The target is 3-hydroxyacyl-ACP dehydratase from Bacteroidota.

Target sequence: MEYEFIVEINPDDTLFQGHFPGRPVLPGVCTIQIVKECICSVLGKDLHFMNISQCKFIGMVDPQIDNRLTITFSYKNDEEQKTMVNASVSNADRVVSKIKAALV

Starting nanobody, numbered sequentially: QVQLQESGGGLVQPGGSLRLSCAASGDISSALALGWYRQSPGKQRELVATIFPLFGTAHVYSVKGRFTISRENAKNAWYLQMNSLKPEDTGVYYCHAWWSGRPGSWGQGTQVTVSS

A model of the two together, with the target as the first chain:
């Protein structure tokens, strides 16, 4: 089953003010964290990445231009309580990141 | 453990509005996520909207433009403003707060019914 979320990022958030003053581009590690938080919220669990088997950063995210991300992901639980996730992050009509990971 | 209590549910006609409140018994300023979930009859509980204090808010696509999530840290509370309600929004709404390294907390739920 695939889940879809609209994530609205506050451009004045402490995250941007402390990371790149005057240059509000969302860092790739922040995108990974946002995806993780969405997954944890869907599952109602405090999960952590065990490994990330694929992580592609295809485009840049500037929240001052477009503060809306569409996060889509699917997951499967294996018998060893791992959550296998395949996620895409888009802004406007463009995929900006793809992530495949295992969480525990 | 922080205890959560929902309020503001009820019966409303399609197109109507409700504001749900979640009151926490303790400090929520360090939470990683402050959320609202719903459970329709015969379905699994699903996330509706959440605040991620570090980077923004998220919501399911079906509530885009209709629901707004907000918080008041001074009151240890967060809210779901639900506008343009539809029958498919009917369900029990639960608030949830989650912190790193400890179990999250769930409220007991408040019923929202959208019908003519």
């Amino acid at each position: 089953m695939e889940y879809e979320f609209i994530v609205e990022i506050n451009p004045d958030d402490t995250l941007f003010q402390g990371h790149f003053p005057g240059r509000p581009v969302l860092p790739g590690v922040c995108t990974i964290q946002i995806v993780k938080e969405c997954i944890c919220s869907v599952l109602g669990k405090d999960l952590h990445f065990m490994n990330i088997s694929q992580c592609k950063f295809i485009g840049m995210v500037d929240p001052q231009i477009d503060n809306r991300l569409t996060i889509t992901f699917s997951y499967k639980n294996d018998e060893e309580q791992k959550t296998m996730v395949n996620a895409s992050v888009s802004n406007a009509d463009r995929v900006v990141s793809k992530i495949k990971a295992a969480l525990v | 453990q922080v205890q959560l209590q929902e309020s503001g549910g009820g019966l409303v006609q399609p197109g109507g509005s409700l504001r749900l409140s979640c009151a926490a018994s303790g400090d929520i300023s360090s939470a990683l996520a402050l959320g609202w979930y719903r459970q329709s009859p015969g379905k699994q509980r699903e996330l509706v909207a959440t605040i991620f204090p570090l980077f923004g808010t998220a919501h399911v696509y079906s509530v885009k433009g209709r629901f707004t999530i907000s918080r008041e840290n001074a009151k240890n509370a967060w809210y779901l403003q639900m506008n343009s309600l539809k029958p498919e929004d009917t369900g029990v709404y639960y608030c949830h707060a989650w912190w790193s390294g400890r179990p999250g907390s769930w409220g007991q739920g408040t019923q929202v019914t959208v019908s003519s």

Nothing here is measured: the structures and all effects on binding are a model's predictions.

## Mutant 1: A58->F

Q: What does A58->F do in the nanobody's CDR2?

A: Predicted affinity decreases sharply. Alanine rests against target V7, whereas with phenylalanine the model finds no reliable binding pose, probably because the ring lacks room. The starting design remains the reference.

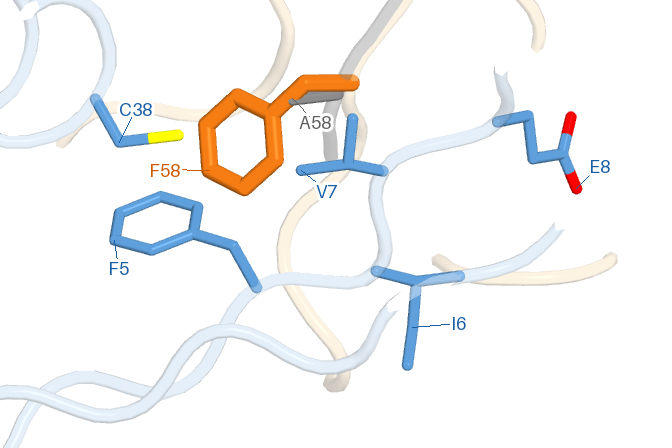
A58->F laid onto the earlier pose near target V7 and C38, with the old side chain gray, the new one orange and target residues blue. Each close-up shows one of several predicted models, with close polar atoms joined by dashes; the text counts only contacts that most of the models share.

## Mutant 2: H59->M

Q: How does H59->M fare next door?

A: The calculation favors it, and it becomes the reference. The backbone hydrogen bond with target I6 survives, while histidine's packing on I6 disappears, as does binder L47's contact with target F5. These losses do not explain the gain.

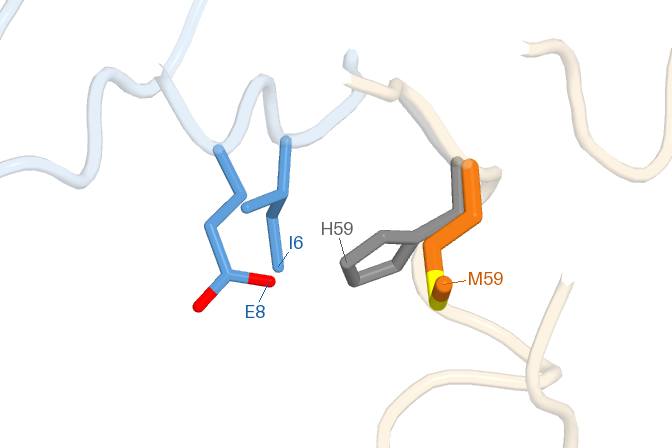
H59->M beside target I6 and E8.

## Mutant 3: L54->R

Q: What happens when L54->R puts a charge in CDR2?

A: It is predicted to improve binding and is carried forward. Leucine lies against target T14 and bonds backbone to backbone with L15. Arginine keeps that hydrogen bond, adds a backbone bond with T14, packs against L15 and forms a salt bridge with target E37. This mutant alone cannot show which change matters.

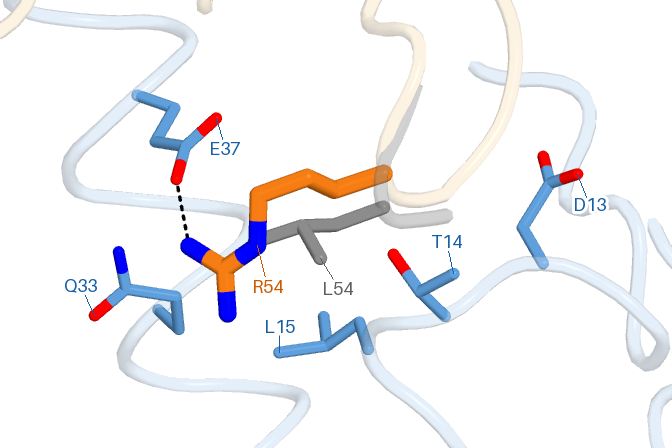
L54->R with target T14, L15 and E37.

## Mutant 4: F52->L

Q: What comes of F52->L, also in CDR2?

A: Predicted affinity decreases, so F52 stays. Its ring covers E37, C38 and S41 on a target helix, while leucine reaches only E37. Binder R54 also loses its backbone bonds to target T14 and L15, and binder F55 trades target V7 for Q33. The broad ring may help seat the whole loop.

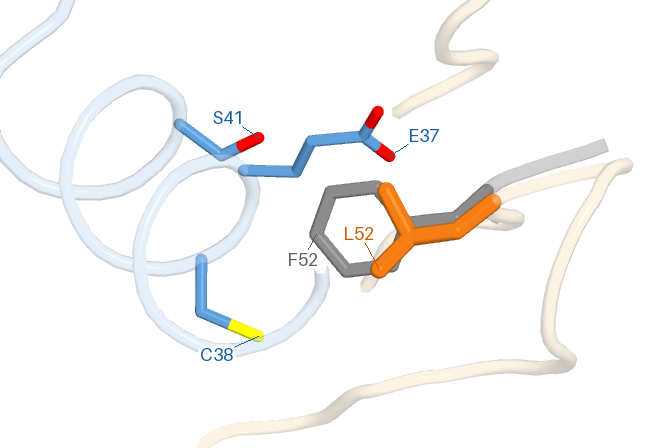
F52->L against target E37, C38 and S41.

## Mutant 5: G56->L

Q: How does CDR2 respond to gaining a side chain through G56->L?

A: The substitution is strongly disfavored by the calculation and is dropped. Glycine's backbone hydrogen-bonds to target D13, but the mutant cannot be placed with confidence. The loop may need glycine's small size or unusual backbone freedom.

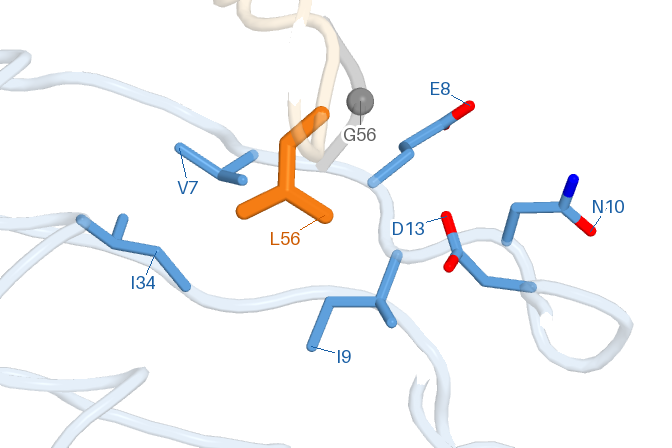
G56->L near target V7, E8, I9, D13 and I34.

## Mutant 6: T50->S

Q: Does removing a methyl group with T50->S matter?

A: Predicted affinity is essentially unchanged, and T50 stays. Either residue at this CDR2 position only grazes target S41, so the methyl seems to contribute little.

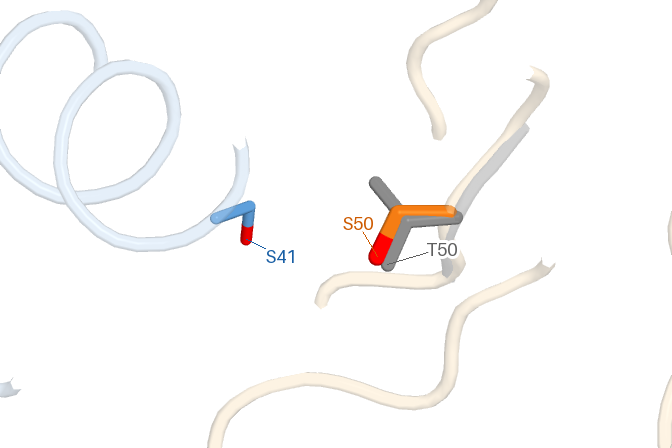
T50->S beside target S41.

## Mutant 7: T57->P

Q: What is the effect of stiffening CDR2 with T57->P?

A: It is predicted to destabilize the complex severely and is discarded. Threonine's backbone pairs with that of target E8, while the mutant has no dependable pose. Proline lacks an amide hydrogen and restricts the chain's shape, either of which could disrupt pairing with this target strand.

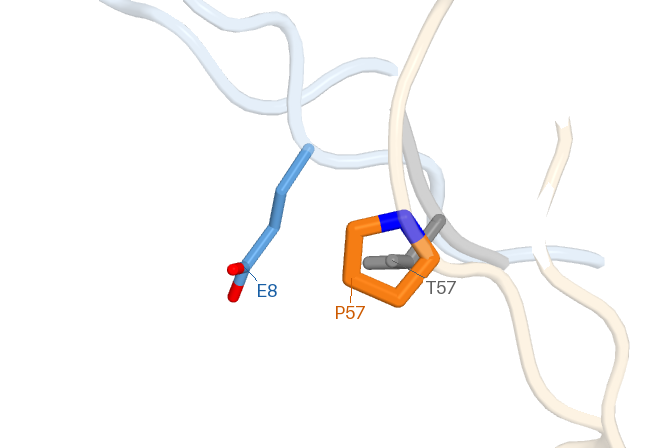
T57->P beside target E8.

## Mutant 8: W98->R

Q: Over in CDR3, what does W98->R do?

A: Predicted affinity increases, making this mutant the reference. Tryptophan sits against target C40 and D46. Arginine preserves that packing and adds a salt bridge with target E37, plus hydrogen bonds to the E37 backbone and S41. Its long stem and positive tip appear well matched to this acidic patch.

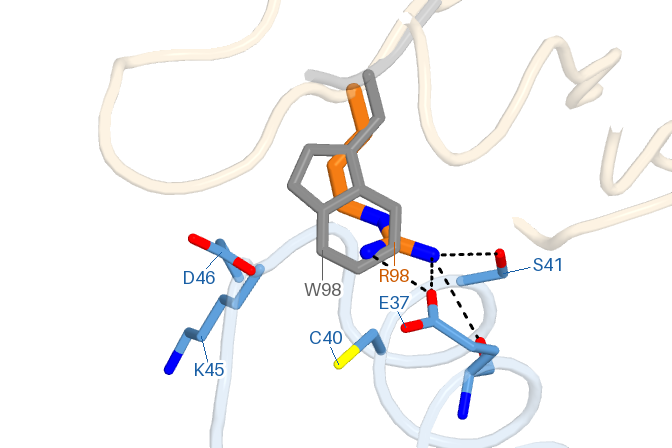
W98->R among target E37, C40, S41 and D46.

## Mutant 9: F55->V

Q: How does a smaller hydrophobic residue perform in CDR2, with F55->V?

A: It is predicted to impair binding greatly, so F55 is kept. The ring nestles among target V7, L15, F16, I34 and E37. Valine retains the backbone bond with target N10 but packs only against I34, and binder R54 loses its salt bridge. Valine probably leaves this largely hydrophobic pocket underfilled.

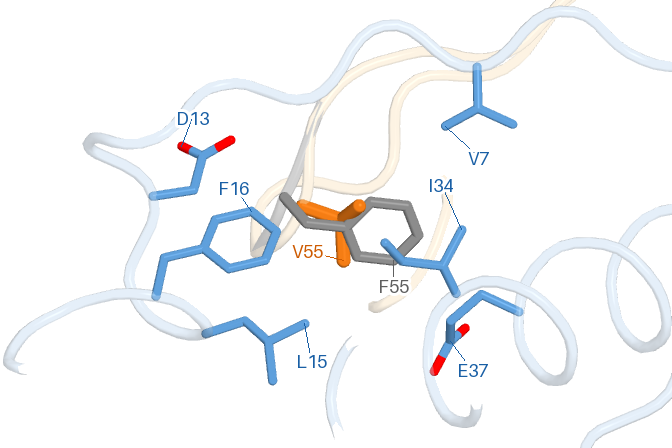
F55->V among target V7, L15, F16, I34 and E37.

## Mutant 10: R98->P

Q: What follows from R98->P in CDR3?

A: The calculation strongly disfavors it, and R98 stays. Arginine's contacts with target E37, C40, S41 and D46 vanish, and proline forms no lasting replacement, presumably being too short and uncharged. New packing of binder R54 on target L15 does not compensate.

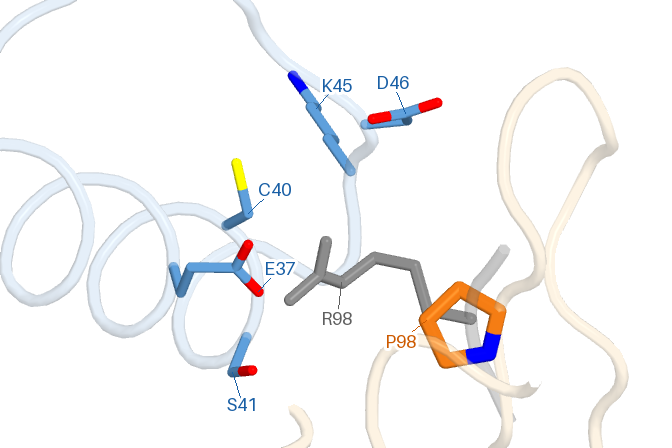
R98->P with target E37, C40, S41 and D46.

## Mutant 11: R98->D

Q: And reversing the charge there, with R98->D?

A: Predicted affinity decreases steeply, leaving the reference as it is. Where arginine engages the target helix and D46, the aspartate mutant yields no trustworthy pose. Repulsion from target E37 and D46 is a plausible cause, along with the shorter reach.

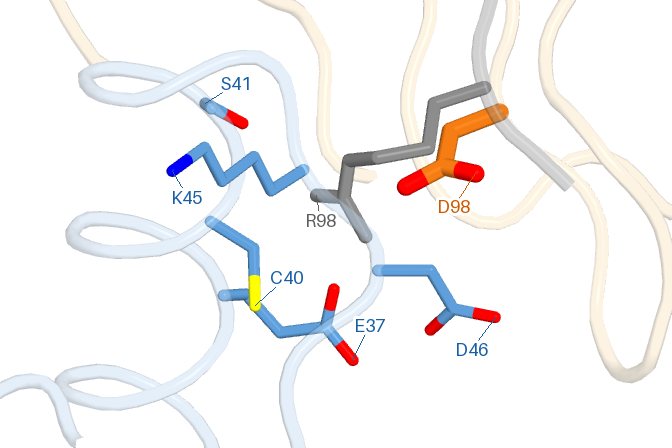
R98->D with target E37, C40, S41 and D46.

## Mutant 12: T57->K

Q: Back in CDR2, how does T57->K compare?

A: The calculation has no clear preference, so T57 remains. Lysine keeps the backbone bond with target E8 and adds packing against it, without a salt bridge. Together with the proline result, this suggests that the backbone matters most here.

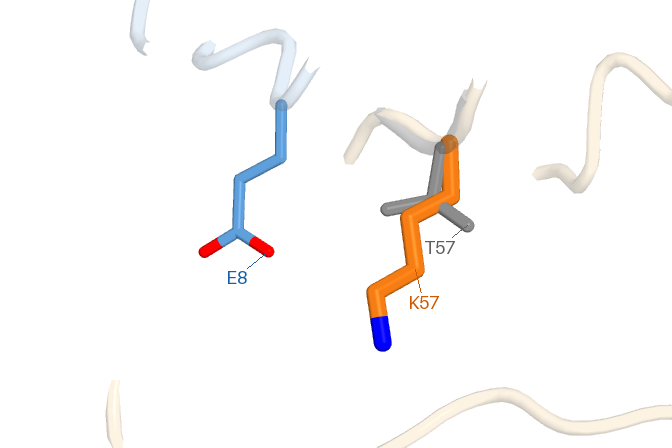
T57->K beside target E8.

## Mutant 13: A33->S

Q: What does a hydroxyl do in CDR1, with A33->S?

A: Predicted binding hardly moves, and A33 is retained. Alanine and serine alike merely brush target S41, and the hydroxyl gains no hydrogen bond to the target.

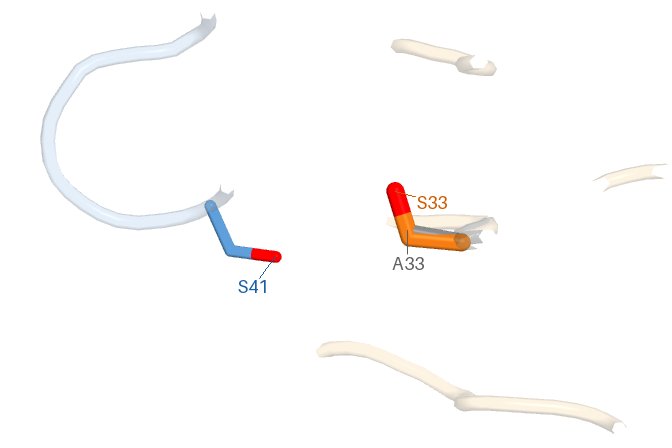
A33->S near target S41.

## Mutant 14: R54->E

Q: What happens when R54->E reverses a charge in CDR2?

A: Predicted affinity stays about level, and the reference keeps R54. Glutamate loses the salt bridge with target E37 but preserves the backbone bonds with T14 and L15. The bridge therefore looks dispensable. The earlier gain over leucine may instead reflect the T14 backbone bond or a preference for a polar side chain.

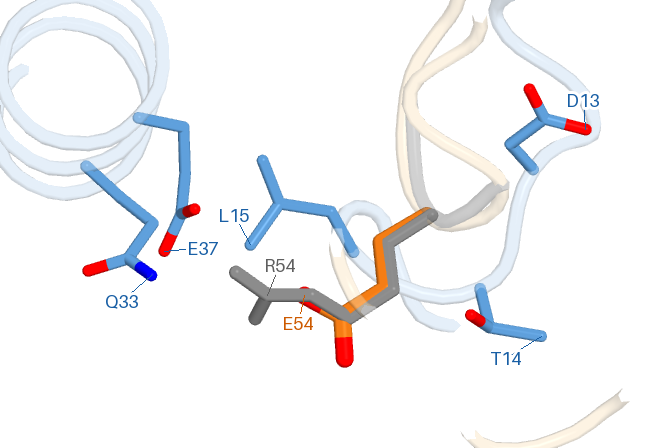
R54->E with target T14, L15 and E37.

## Mutant 15: F55->L

Q: Leucine is longer than valine, so how does F55->L fare?

A: It too is predicted to destabilize the complex greatly and is set aside. The backbone bond with target N10 persists, but of the ring's packing partners only I34 remains. Binder R54 loses its links to target L15 and E37, and binder G56 its bond to target D13. Hydrophobicity alone seems insufficient without the ring's size and shape.

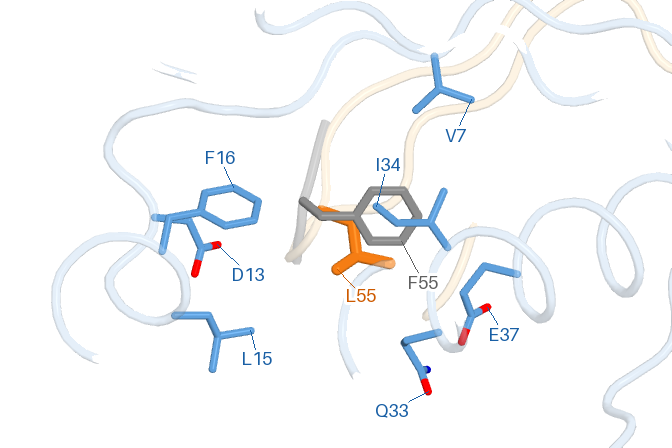
F55->L among target V7, L15, F16, I34 and E37.

## Mutant 16: G56->V

Q: What about a compact branched side chain in CDR2, with G56->V?

A: The calculation heavily disfavors it, so G56 stays. Valine gains contact with target V7, E8, I9 and I34 but gives up glycine's bond to D13. Binder F52 also loses target S41, and binder R54 its links to target L15 and E37. The new packing apparently comes at the cost of unseating the loop.

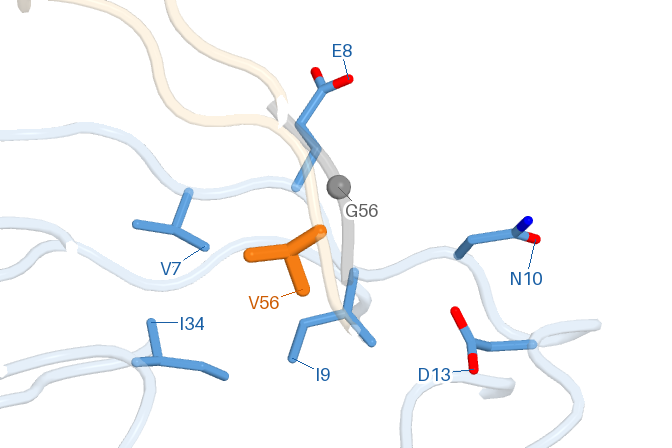
G56->V near target V7, E8, I9, D13 and I34.

## Mutant 17: P53->R

Q: How does P53->R affect the same loop?

A: It is predicted to impair binding severely and is not adopted. Proline only skims target D13, and arginine finds no stable partner. Binder R54 and F55 gain bonds to D13, and R54 packs against target L15. However, R54 loses its L15 backbone bond and E37 salt bridge, and binder F52 loses target S41. Proline probably serves to shape the loop.

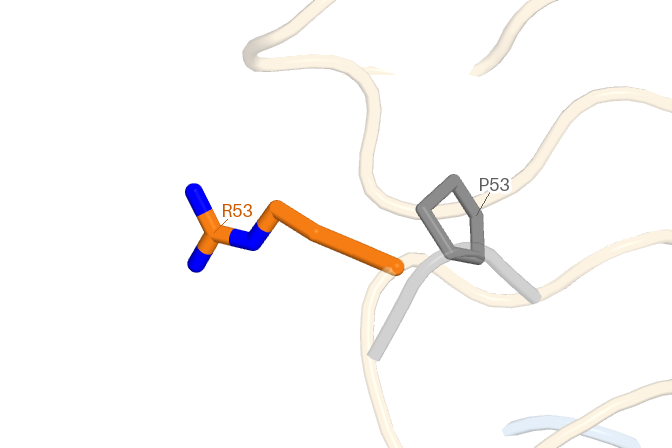
P53->R, with no target residue close enough to be drawn.

## What this target wants

The best design combines H59->M, L54->R and W98->R. The calculation favors it strongly over the start, and its interface is predicted with confidence.

Final sequence: QVQLQESGGGLVQPGGSLRLSCAASGDISSALALGWYRQSPGKQRELVATIFPRFGTAMVYSVKGRFTISRENAKNAWYLQMNSLKPEDTGVYYCHARWSGRPGSWGQGTQVTVSS

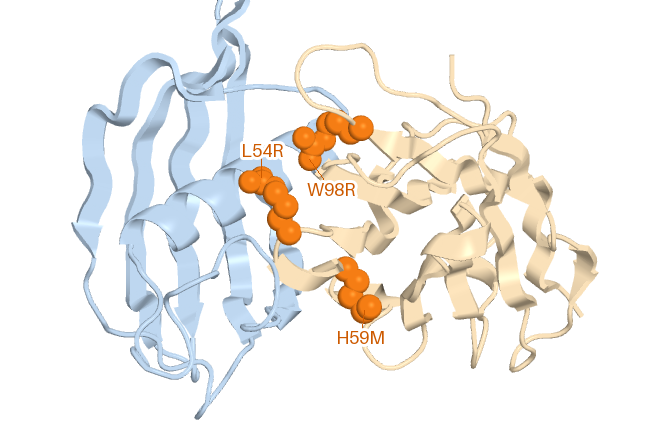
The final complex, with the target pale blue, the binder pale orange and the substituted side chains as orange spheres.

The predictions favor an interface carried mainly by CDR2. Aromatic rings suit binder position 55, in the pocket around target L15, F16 and I34, and position 52, against the target helix. Binder positions 57 and 59 pair through their backbones with target E8 and I6, with threonine or lysine accepted at 57 and methionine preferred to histidine at 59. Binder position 54 takes a long polar side chain of either charge. In CDR3, position 98 is best served by arginine reaching target E37 and S41.

The calculation is indifferent to the small substitutions tried at binder positions 33 and 50. It argues against shrinking the rings at 52 and 55, adding bulk at G56 or A58, replacing P53, placing proline at 57, and placing proline or an acidic residue at 98.